# Mutating a minibinder against a bacterial aminotransferase

The target was a bacterial aminotransferase class III-fold pyridoxal phosphate-dependent enzyme, or possibly one domain of it.

Target sequence: HVFFSDSGSTAVEVALKMALGYWHNRALDGLGKARSRILVLEHSYHGDTIGAMSIGERGVYNAAWTPLLFDVGTIPFPHPGREQETLAALETACADHPAAFIVEPLILGAGGMLIYPPHVLRAMADICARHDVLFIADEVMTGWGRTGTLFACEQAGVVPDIMAVAK

Starting binder sequence: GDHEYAIIVRPARRMAKKGSNRWLKIWLAMLKEQYEELEEDLEEEDDEEDREMLEELLELVKENIEELKEALNQ

Here is the predicted structure of the unmutated complex.
Amino acid sequence: HVFFSDSGSTAVEVALKMALGYWHNRALDGLGKARSRILVLEHSYHGDTIGAMSIGERGVYNAAWTPLLFDVGTIPFPHPGREQETLAALETACADHPAAFIVEPLILGAGGMLIYPPHVLRAMADICARHDVLFIADEVMTGWGRTGTLFACEQAGVVPDIMAVAK
Amino acid sequence: GDHEYAIIVRPARRMAKKGSNRWLKIWLAMLKEQYEELEEDLEEEDDEEDREMLEELLELVKENIEELKEALNQ
């Protein structure tokens, strides 16, 4: 059994704190209800700290920590020819007013380099924007110029609300 | 890795027109801390490509701090 610890777990943990804190403090100010549900993409990997592990794919590798992992909403990965299933699921989930959707833009590295096109990333970001759901880009693997631009979101014309970056 | 950042991007997009802005003060404090960390990392970084990327991140965070300060009338 092997755990892959990467340098991005802290950035991801802080991004989650920013998102939950945003909604908590707006609720304290009377500007709406608190939101706490985090949406993730199927097959995601965001690191090995407890919060980052909670938002990644669950399986044998992390079962021992289940009592510490918080619940998330999982959106199907946009496989070729099934992108509309993903968008419909995300639309439905966002209507329940989650706090945020966190996604690795364009490429999910863990589990075999799953990729999806920029127009799908843009459509997912647009859905989040229409429902006032925070959009978090996990640029840990895709940032720092690794995809040909400083951030992968640039290739889709997407501006996230929060970015996690690591080198 | 020693360079880990969570960056709020375009915080003005999330602002209410007027009212209590407790969340803005918290995000501002977090960004100011990250700005200081970015400055320290830039001072210690020798690689030209990494320095350029740190400078772009520093400018992004600075712009976001300025937007939050303006919203808070600072």

All structures and binding effects described here were computed rather than measured, and may be mistaken.

## Trial 1: V9I, R22A, Q34E

In the binder's strand, V9 made a backbone hydrogen bond with target D161 and touched M163. In helix 2, R22 formed a salt bridge with target D29, and Q34 grazed target M18.

Predicted affinity diminished versus the baseline, here the starting design. I9 kept the strand contacts and added target P160, but A22 and E34 made no lasting contact. Losing the salt bridge was a plausible cost.

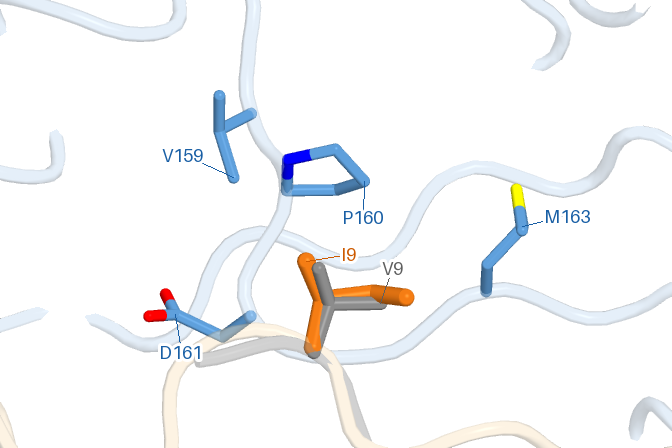
V9I is shown with target V159, P160, D161 and M163, with the old side chain gray, the new one orange and target residues blue. The close-ups each come from a single predicted structure, whose polar contacts are dashed; the discussion ignores those that don't recur across predictions.

## Trial 2: H3D, A16Q, S20Y, R22N

Binder H3 bonded backbone to backbone with target K167, and A16 brushed target R26 and L31. S20 and R22 both engaged target D29, through a hydrogen bond and a salt bridge respectively.

These mutations lowered the predicted affinity. D3 kept the backbone bond and Q16 remained peripheral. Y20 and N22 lay near target D29 without either polar interaction, which probably left that carboxylate poorly partnered.

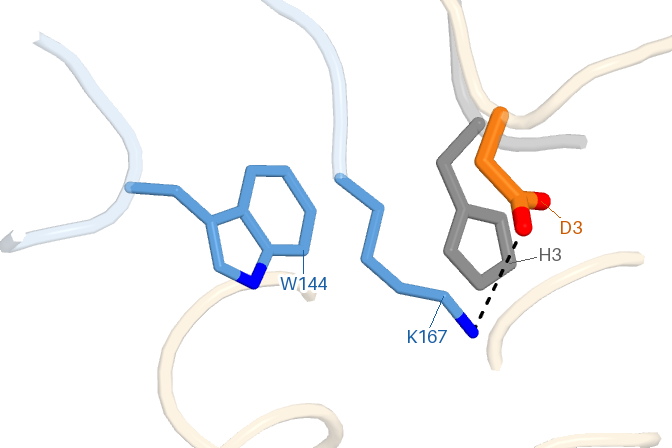
H3D is shown with target W144 and K167.

## Trial 3: D2K, I7E, R14L

Binder D2 skimmed target K167, and the I7 backbone paired with target M163. R14, in helix 1, lay against target Y22 and L134, formed salt bridges with D132 and D161, and hydrogen-bonded to Y22 and V133.

The computed call was worse. No reliable pose emerged, so new contacts could not be assigned. Leucine cannot reproduce arginine's salt bridges, and E7 may have put a charge near nonpolar surface.

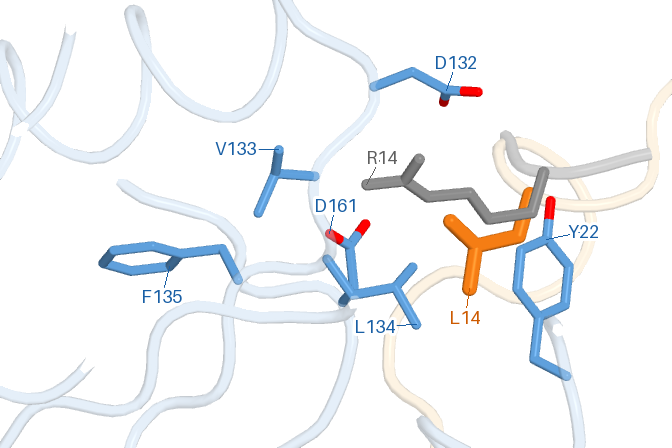
R14L is shown with target Y22, D132, V133, L134, F135 and D161.

## Trial 4: E4L, I8R, I26M, Q34L

Binder E4 hydrogen-bonded to target T10 and A11. I8 rested on target M18, Q34 grazed that residue, and I26 had no persistent partner.

The set was predicted to be strongly detrimental to binding, and the binder could not be placed with confidence. Removing the hydrogen bonds at position 4 or bringing a charge against target M18 could each have contributed.

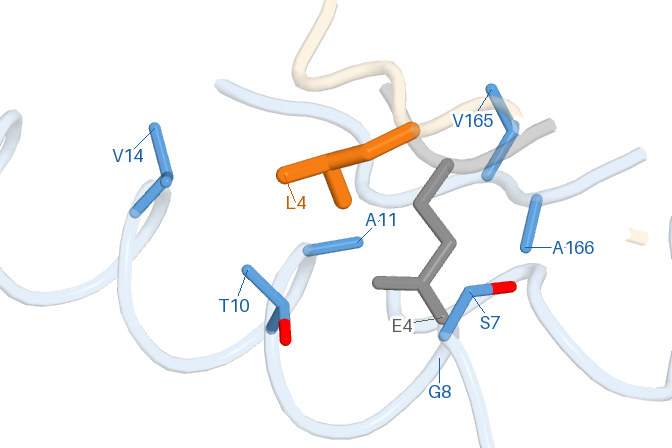
E4L is shown with target S7, G8, T10, A11, V14, V165 and A166.

## Trial 5: I7L, R13S, A16L, L54R

Binder I7 paired with target M163, while R13 bonded to the target V159 backbone and formed a salt bridge with D161. A16 brushed target R26 and L31, and L54, in helix 3, touched target W144.

This variant was expected to bind about as well as the baseline. L7 and R54 made only glancing contacts, and S13 and L16 none that lasted. Binder M15 gained target Y22 and I162, perhaps compensating. The R13 salt bridge appeared dispensable in this setting.

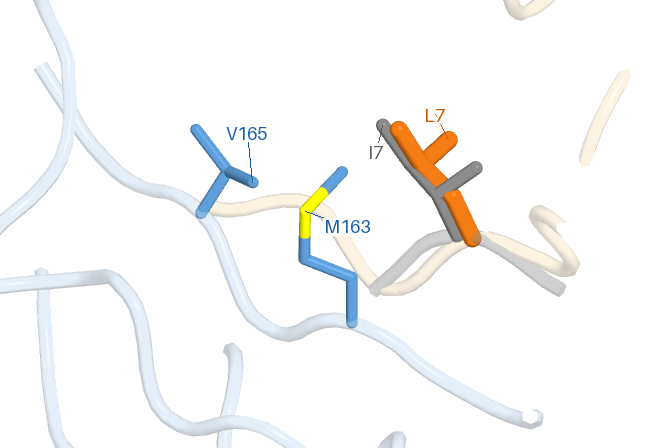
I7L is shown with target M163 and V165.

## Trial 6: E4Q, R14E, M53Y, E56F

Binder E4 bonded to target T10 and A11, and R14 bridged target D132 and D161. In helix 3, M53 touched target W144 and L150, and E56 touched L150.

Under these mutations, predicted affinity went down. Q4 bonded to the target G8 backbone, and Y53 and F56 both reached target L150 and F151. E14, however, lost the arginine's contacts. Reversing a charge beside two aspartates probably outweighed any gains.

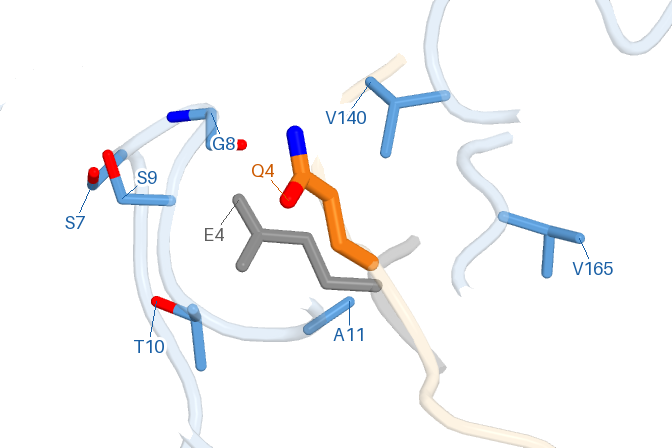
E4Q is shown with target S7, G8, S9, T10, A11, V140 and V165.

## Trial 7: E4Q, K18R, I26W, M53Y

Binder E4 bonded to target T10 and A11, and M53 lay on target W144 and L150. Neither K18, in a loop, nor I26, in helix 2, had a regular partner.

Predicted affinity improved, and this design became the baseline. Q4 bonded to the target D6 backbone. R18 formed a salt bridge with target D132 and a backbone hydrogen bond to R26, despite the latter's like charge. W26 grazed target M18, and Y53 spanned target W144, L150 and F151, a nonpolar patch suited to an aromatic ring.

No single mutation could be credited. Since E4Q and M53Y also appeared in trial 6, the difference lay in their companions, plausibly including the retention of R14.

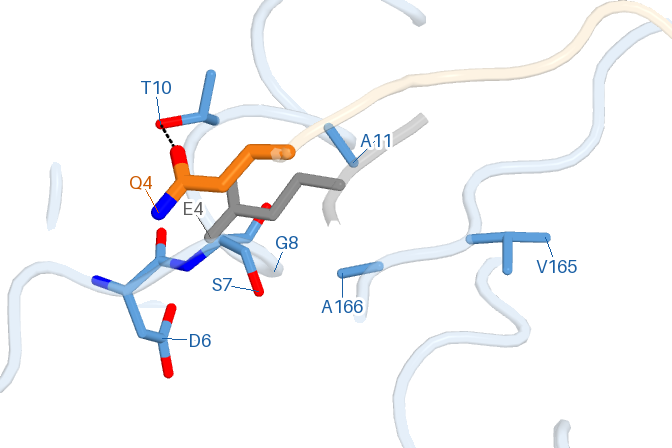
E4Q is shown with target D6, S7, G8, T10, A11, V165 and A166.

## Trial 8: R18Y, S20Y, Y53T, L60F

Binder R18 engaged target D132 and R26, and S20 sat against target N25 and D29. Y53 covered target W144, L150 and F151, with L60 also touching F151.

Predicted affinity was lowered sharply, and no dependable pose was found. Tyrosine could not replace the charge of R18, and threonine was probably too small to cover the nonpolar patch.

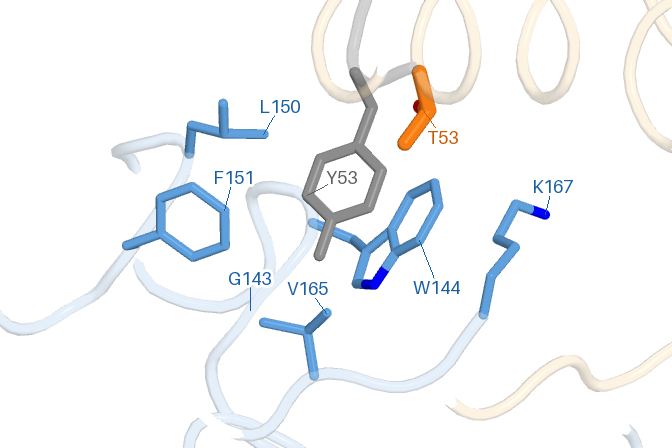
Y53T is shown with target G143, W144, L150, F151, V165 and K167.

## Trial 9: R10L, R22Y, Y53D

Binder R10 touched target V159. R22 engaged target N25 and L28 and bridged to D29, while Y53 occupied the patch around target W144.

The computed call was far worse. L10 only brushed target D161, and Y22 of the binder replaced the D29 salt bridge with a backbone hydrogen bond. D53 gained a salt bridge with target K167 but lost F151. That new charge pair seemed poor compensation for the lost ring and arginines.

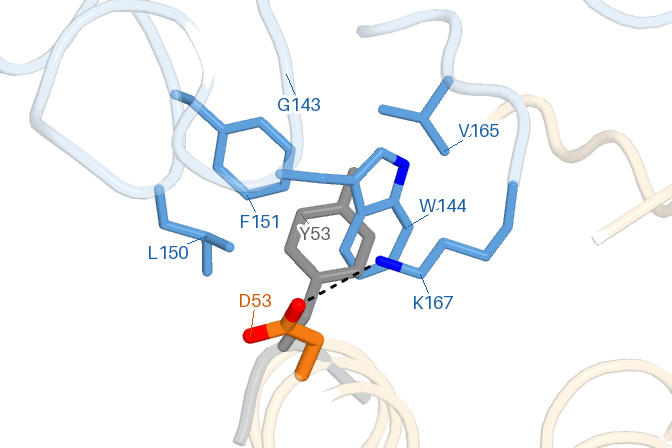
Y53D is shown with target G143, W144, L150, F151, V165 and K167.

## Trial 10: E49D

Binder E49, in helix 3, had no consistent contact with the target. The mutation shortened its side chain and kept the charge.

E49D was predicted to benefit binding and was carried forward. D49 also stayed clear of the target. Elsewhere, binder H3 gained target W144, Q4 gained target A166, and R13 bonded to the target V159 backbone, while binder E45 lost a salt bridge with target K167. The effect was presumably indirect, and the contacts did not establish its cause.

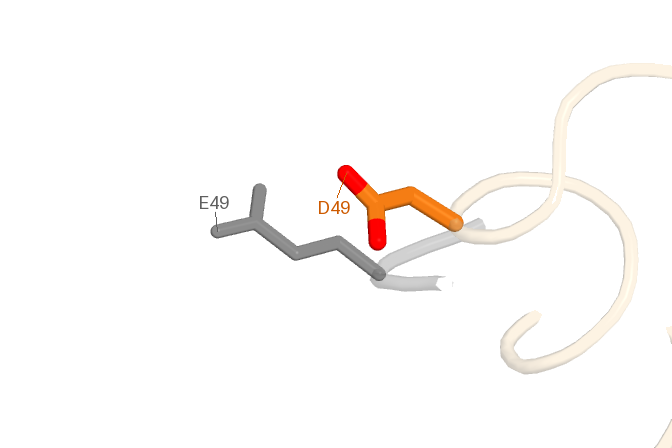
E49D is shown with no target residue close enough to be drawn.

## Trial 11: R22Q, L31F, E56K

Binder R22 lay along target N25 and L28 and bridged to D29. Binder L31 skimmed target M18, and E56 touched target L150.

This variant was expected to bind much less tightly than the baseline. F31 settled against target M18 and K56 kept L150, but Q22 disengaged. Glutamine, being shorter and neutral, probably could not stand in for arginine.

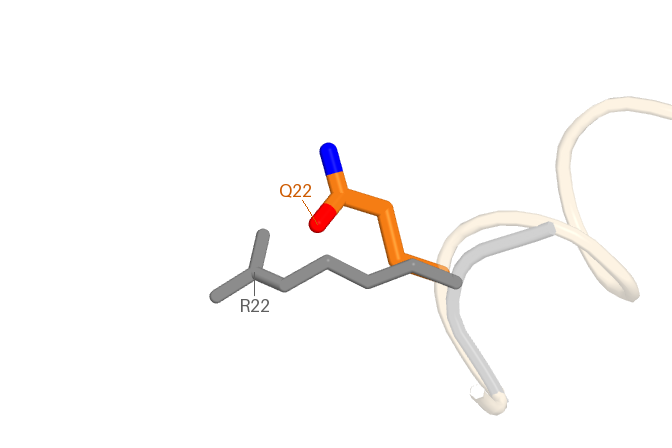
R22Q is shown with the old binder laid onto the new pose and no target residue near enough to draw.

## Trial 12: H3Y, N21D, D50G, L57Q

Binder H3 and D50 both touched target W144 and K167, with D50 supplying a hydrogen bond and a salt bridge. N21 grazed target D29, and L57 rested on target F151.

Predicted affinity went down steeply, leaving no trustworthy pose. Glycine removed the side-chain interactions at position 50 and may have loosened helix 3. Q57 reduced nonpolar surface, and D21 may have repelled target D29.

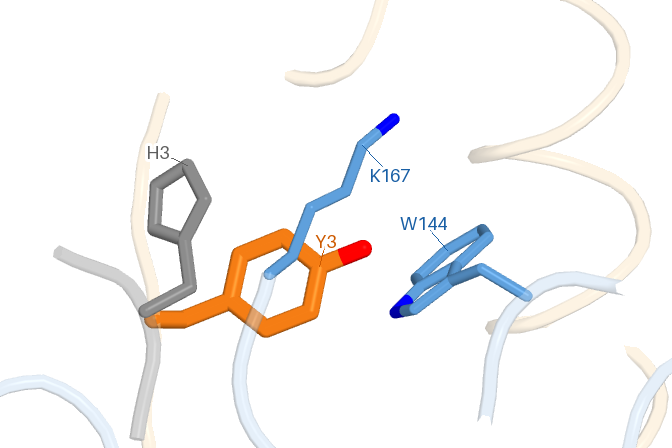
H3Y is shown with target W144 and K167.

## Trial 13: D2S, E37M, E40R

Binder D2 lightly touched target K167. E37 and E40, in helix 2, made no sustained contact.

Predicted affinity improved, and all three mutations entered the baseline. None of the new residues engaged the target. Binder L57 regained target W144, while Q4 lost target A166 and R14 lost its bond to target V133. These shifts did not explain the gain, although shedding three negative charges may have helped.

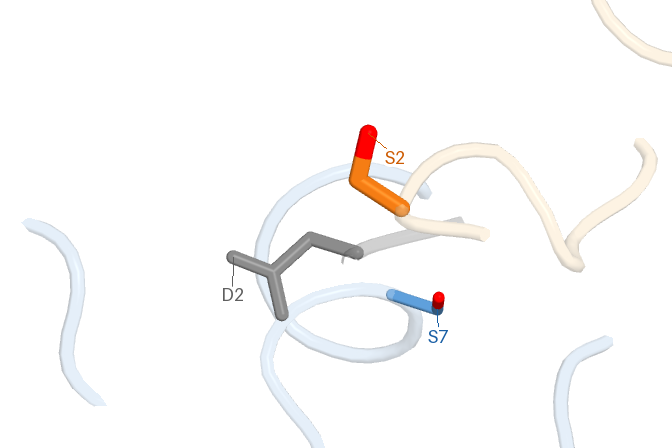
D2S is shown with target S7, with the old binder laid onto the new pose.

## Trial 14: A6V, I7L, M15L

In the binder's strand, A6 skimmed target M163 and A164, and I7 skimmed target M18, I162 and M163. M15, in helix 1, had no stable partner.

Predicted affinity was lowered, although all three positions gained contacts. V6 met target A11, V14, A15 and M18, L7 paired with target M163, and L15 reached target Y22 and L134. Binder R14 lost those last two residues, suggesting that L15 displaced a more useful neighbor.

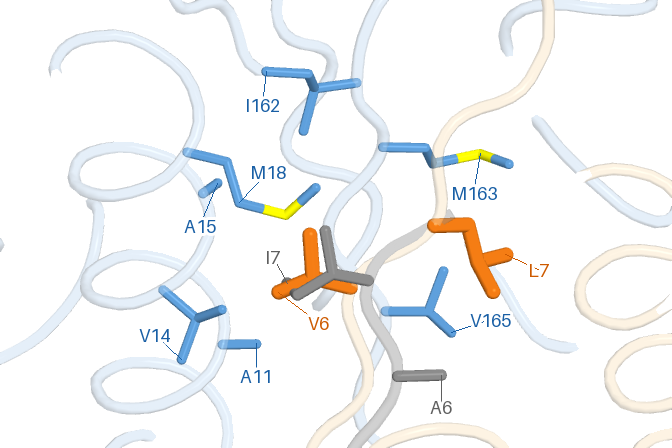
I7L and A6V are shown with target A11, V14, A15, M18, I162, M163 and V165.

## Trial 15: R13M, R14L, R22H, L57F

Binder R13 brushed target A129, V159 and D161. R14 bridged target D132 and D161, R22 bridged target D29, and L57 touched target W144.

The computed call was far worse. M13 reached target Y22, L134 and I162, and F57 added target F151, but L14 and H22 disengaged. Extra nonpolar contact apparently could not replace the two arginines, even with a new salt bridge from binder R10 to target D161.

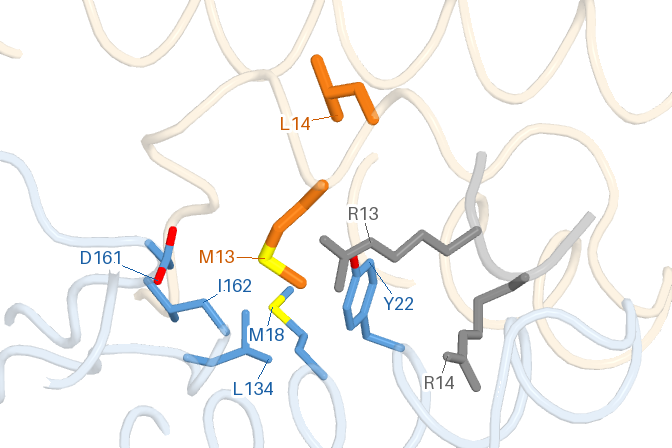
R13M and R14L are shown with target M18, Y22, L134, D161 and I162, with the old binder laid onto the new pose.

## Trial 16: I7L, M30E, L31M

All three binder residues bordered target M18. M30, in helix 2, rested against it, while I7 and L31 only grazed it.

The set was predicted to be strongly detrimental. The binder shifted, E30 and M31 made no lasting contact, and L7 touched the target only lightly. Binder M15 took over target Y22 and L134 from R14. The new charge at position 30 may have driven the rearrangement.

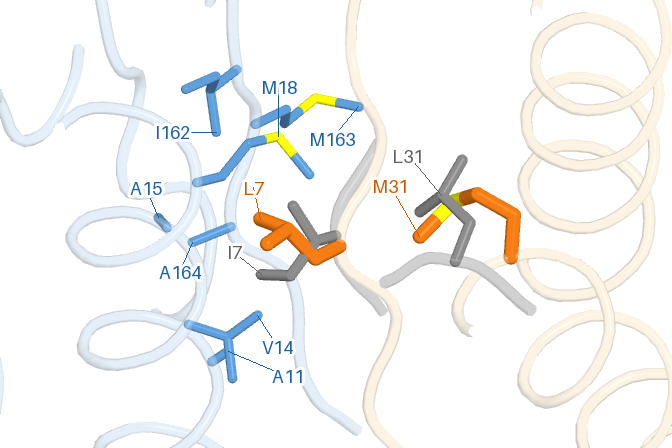
I7L and L31M are shown with target A11, V14, A15, M18, I162, M163 and A164.

## Trial 17: M30E

Binder M30 lay against target M18, making a nonpolar contact between two methionines.

The M30E variant was expected to bind far less tightly than the baseline. E30 still touched target M18, so the likely penalty was a carboxylate partly shielded from water against a nonpolar side chain. This mutation alone could have accounted for the decline in trial 16.

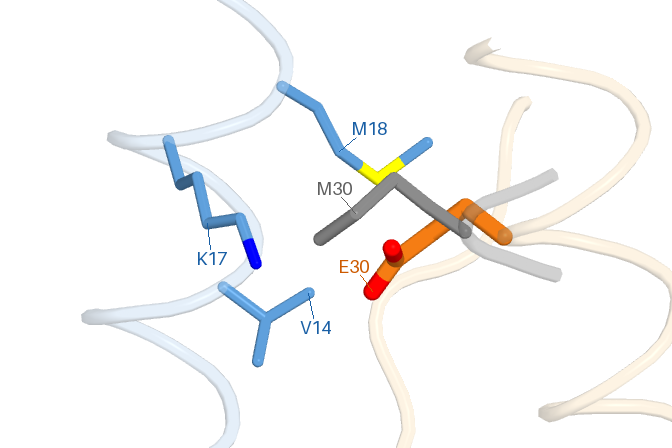
M30E is shown with target V14, K17 and M18.

## The final design

The best design came from trial 13 and carried D2S, E4Q, K18R, I26W, E37M, E40R, E49D and M53Y. It was predicted to bind far better than the start, with a confidently modelled interface.

Final binder sequence: GSHQYAIIVRPARRMAKRGSNRWLKWWLAMLKEQYEMLERDLEEEDDEDDREYLEELLELVKENIEELKEALNQ

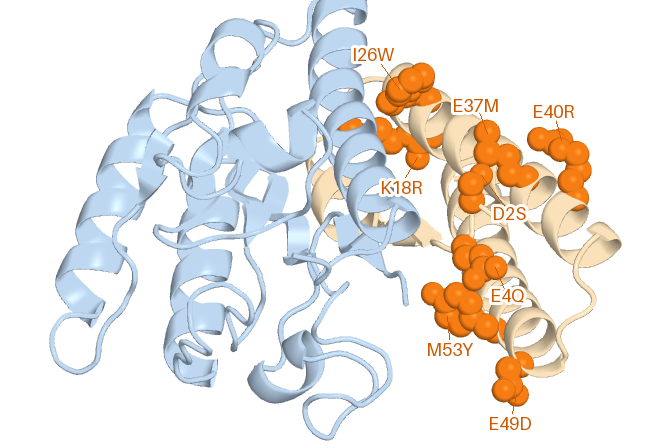
The final complex is shown with the target pale blue, the binder pale orange and side chains that differ from the start as orange spheres.

## What the target wants from a binder

The predictions favored two arginine anchors: binder R14 against target D132, D161, Y22 and L134, and binder R22 against target D29, with S20 adding a hydrogen bond. Every variant replacing either arginine fared worse, although each also carried other mutations.

They also favored large nonpolar or aromatic side chains in two areas. Along the target helix bearing K17, M18, G21 and Y22, these were binder W23, W26, W27 and M30. Around target W144, they were binder Y53 and L57. Binder Y5 on target V165 and R10 on target V159 completed the interface.

The clearest thing to avoid was a negative charge at position 30, beside target M18. With less certainty, the predictions disfavored small polar residues at position 53 and added contacts that displaced R14. Gains also came from positions away from the target, including E49D, for reasons the contacts left unresolved.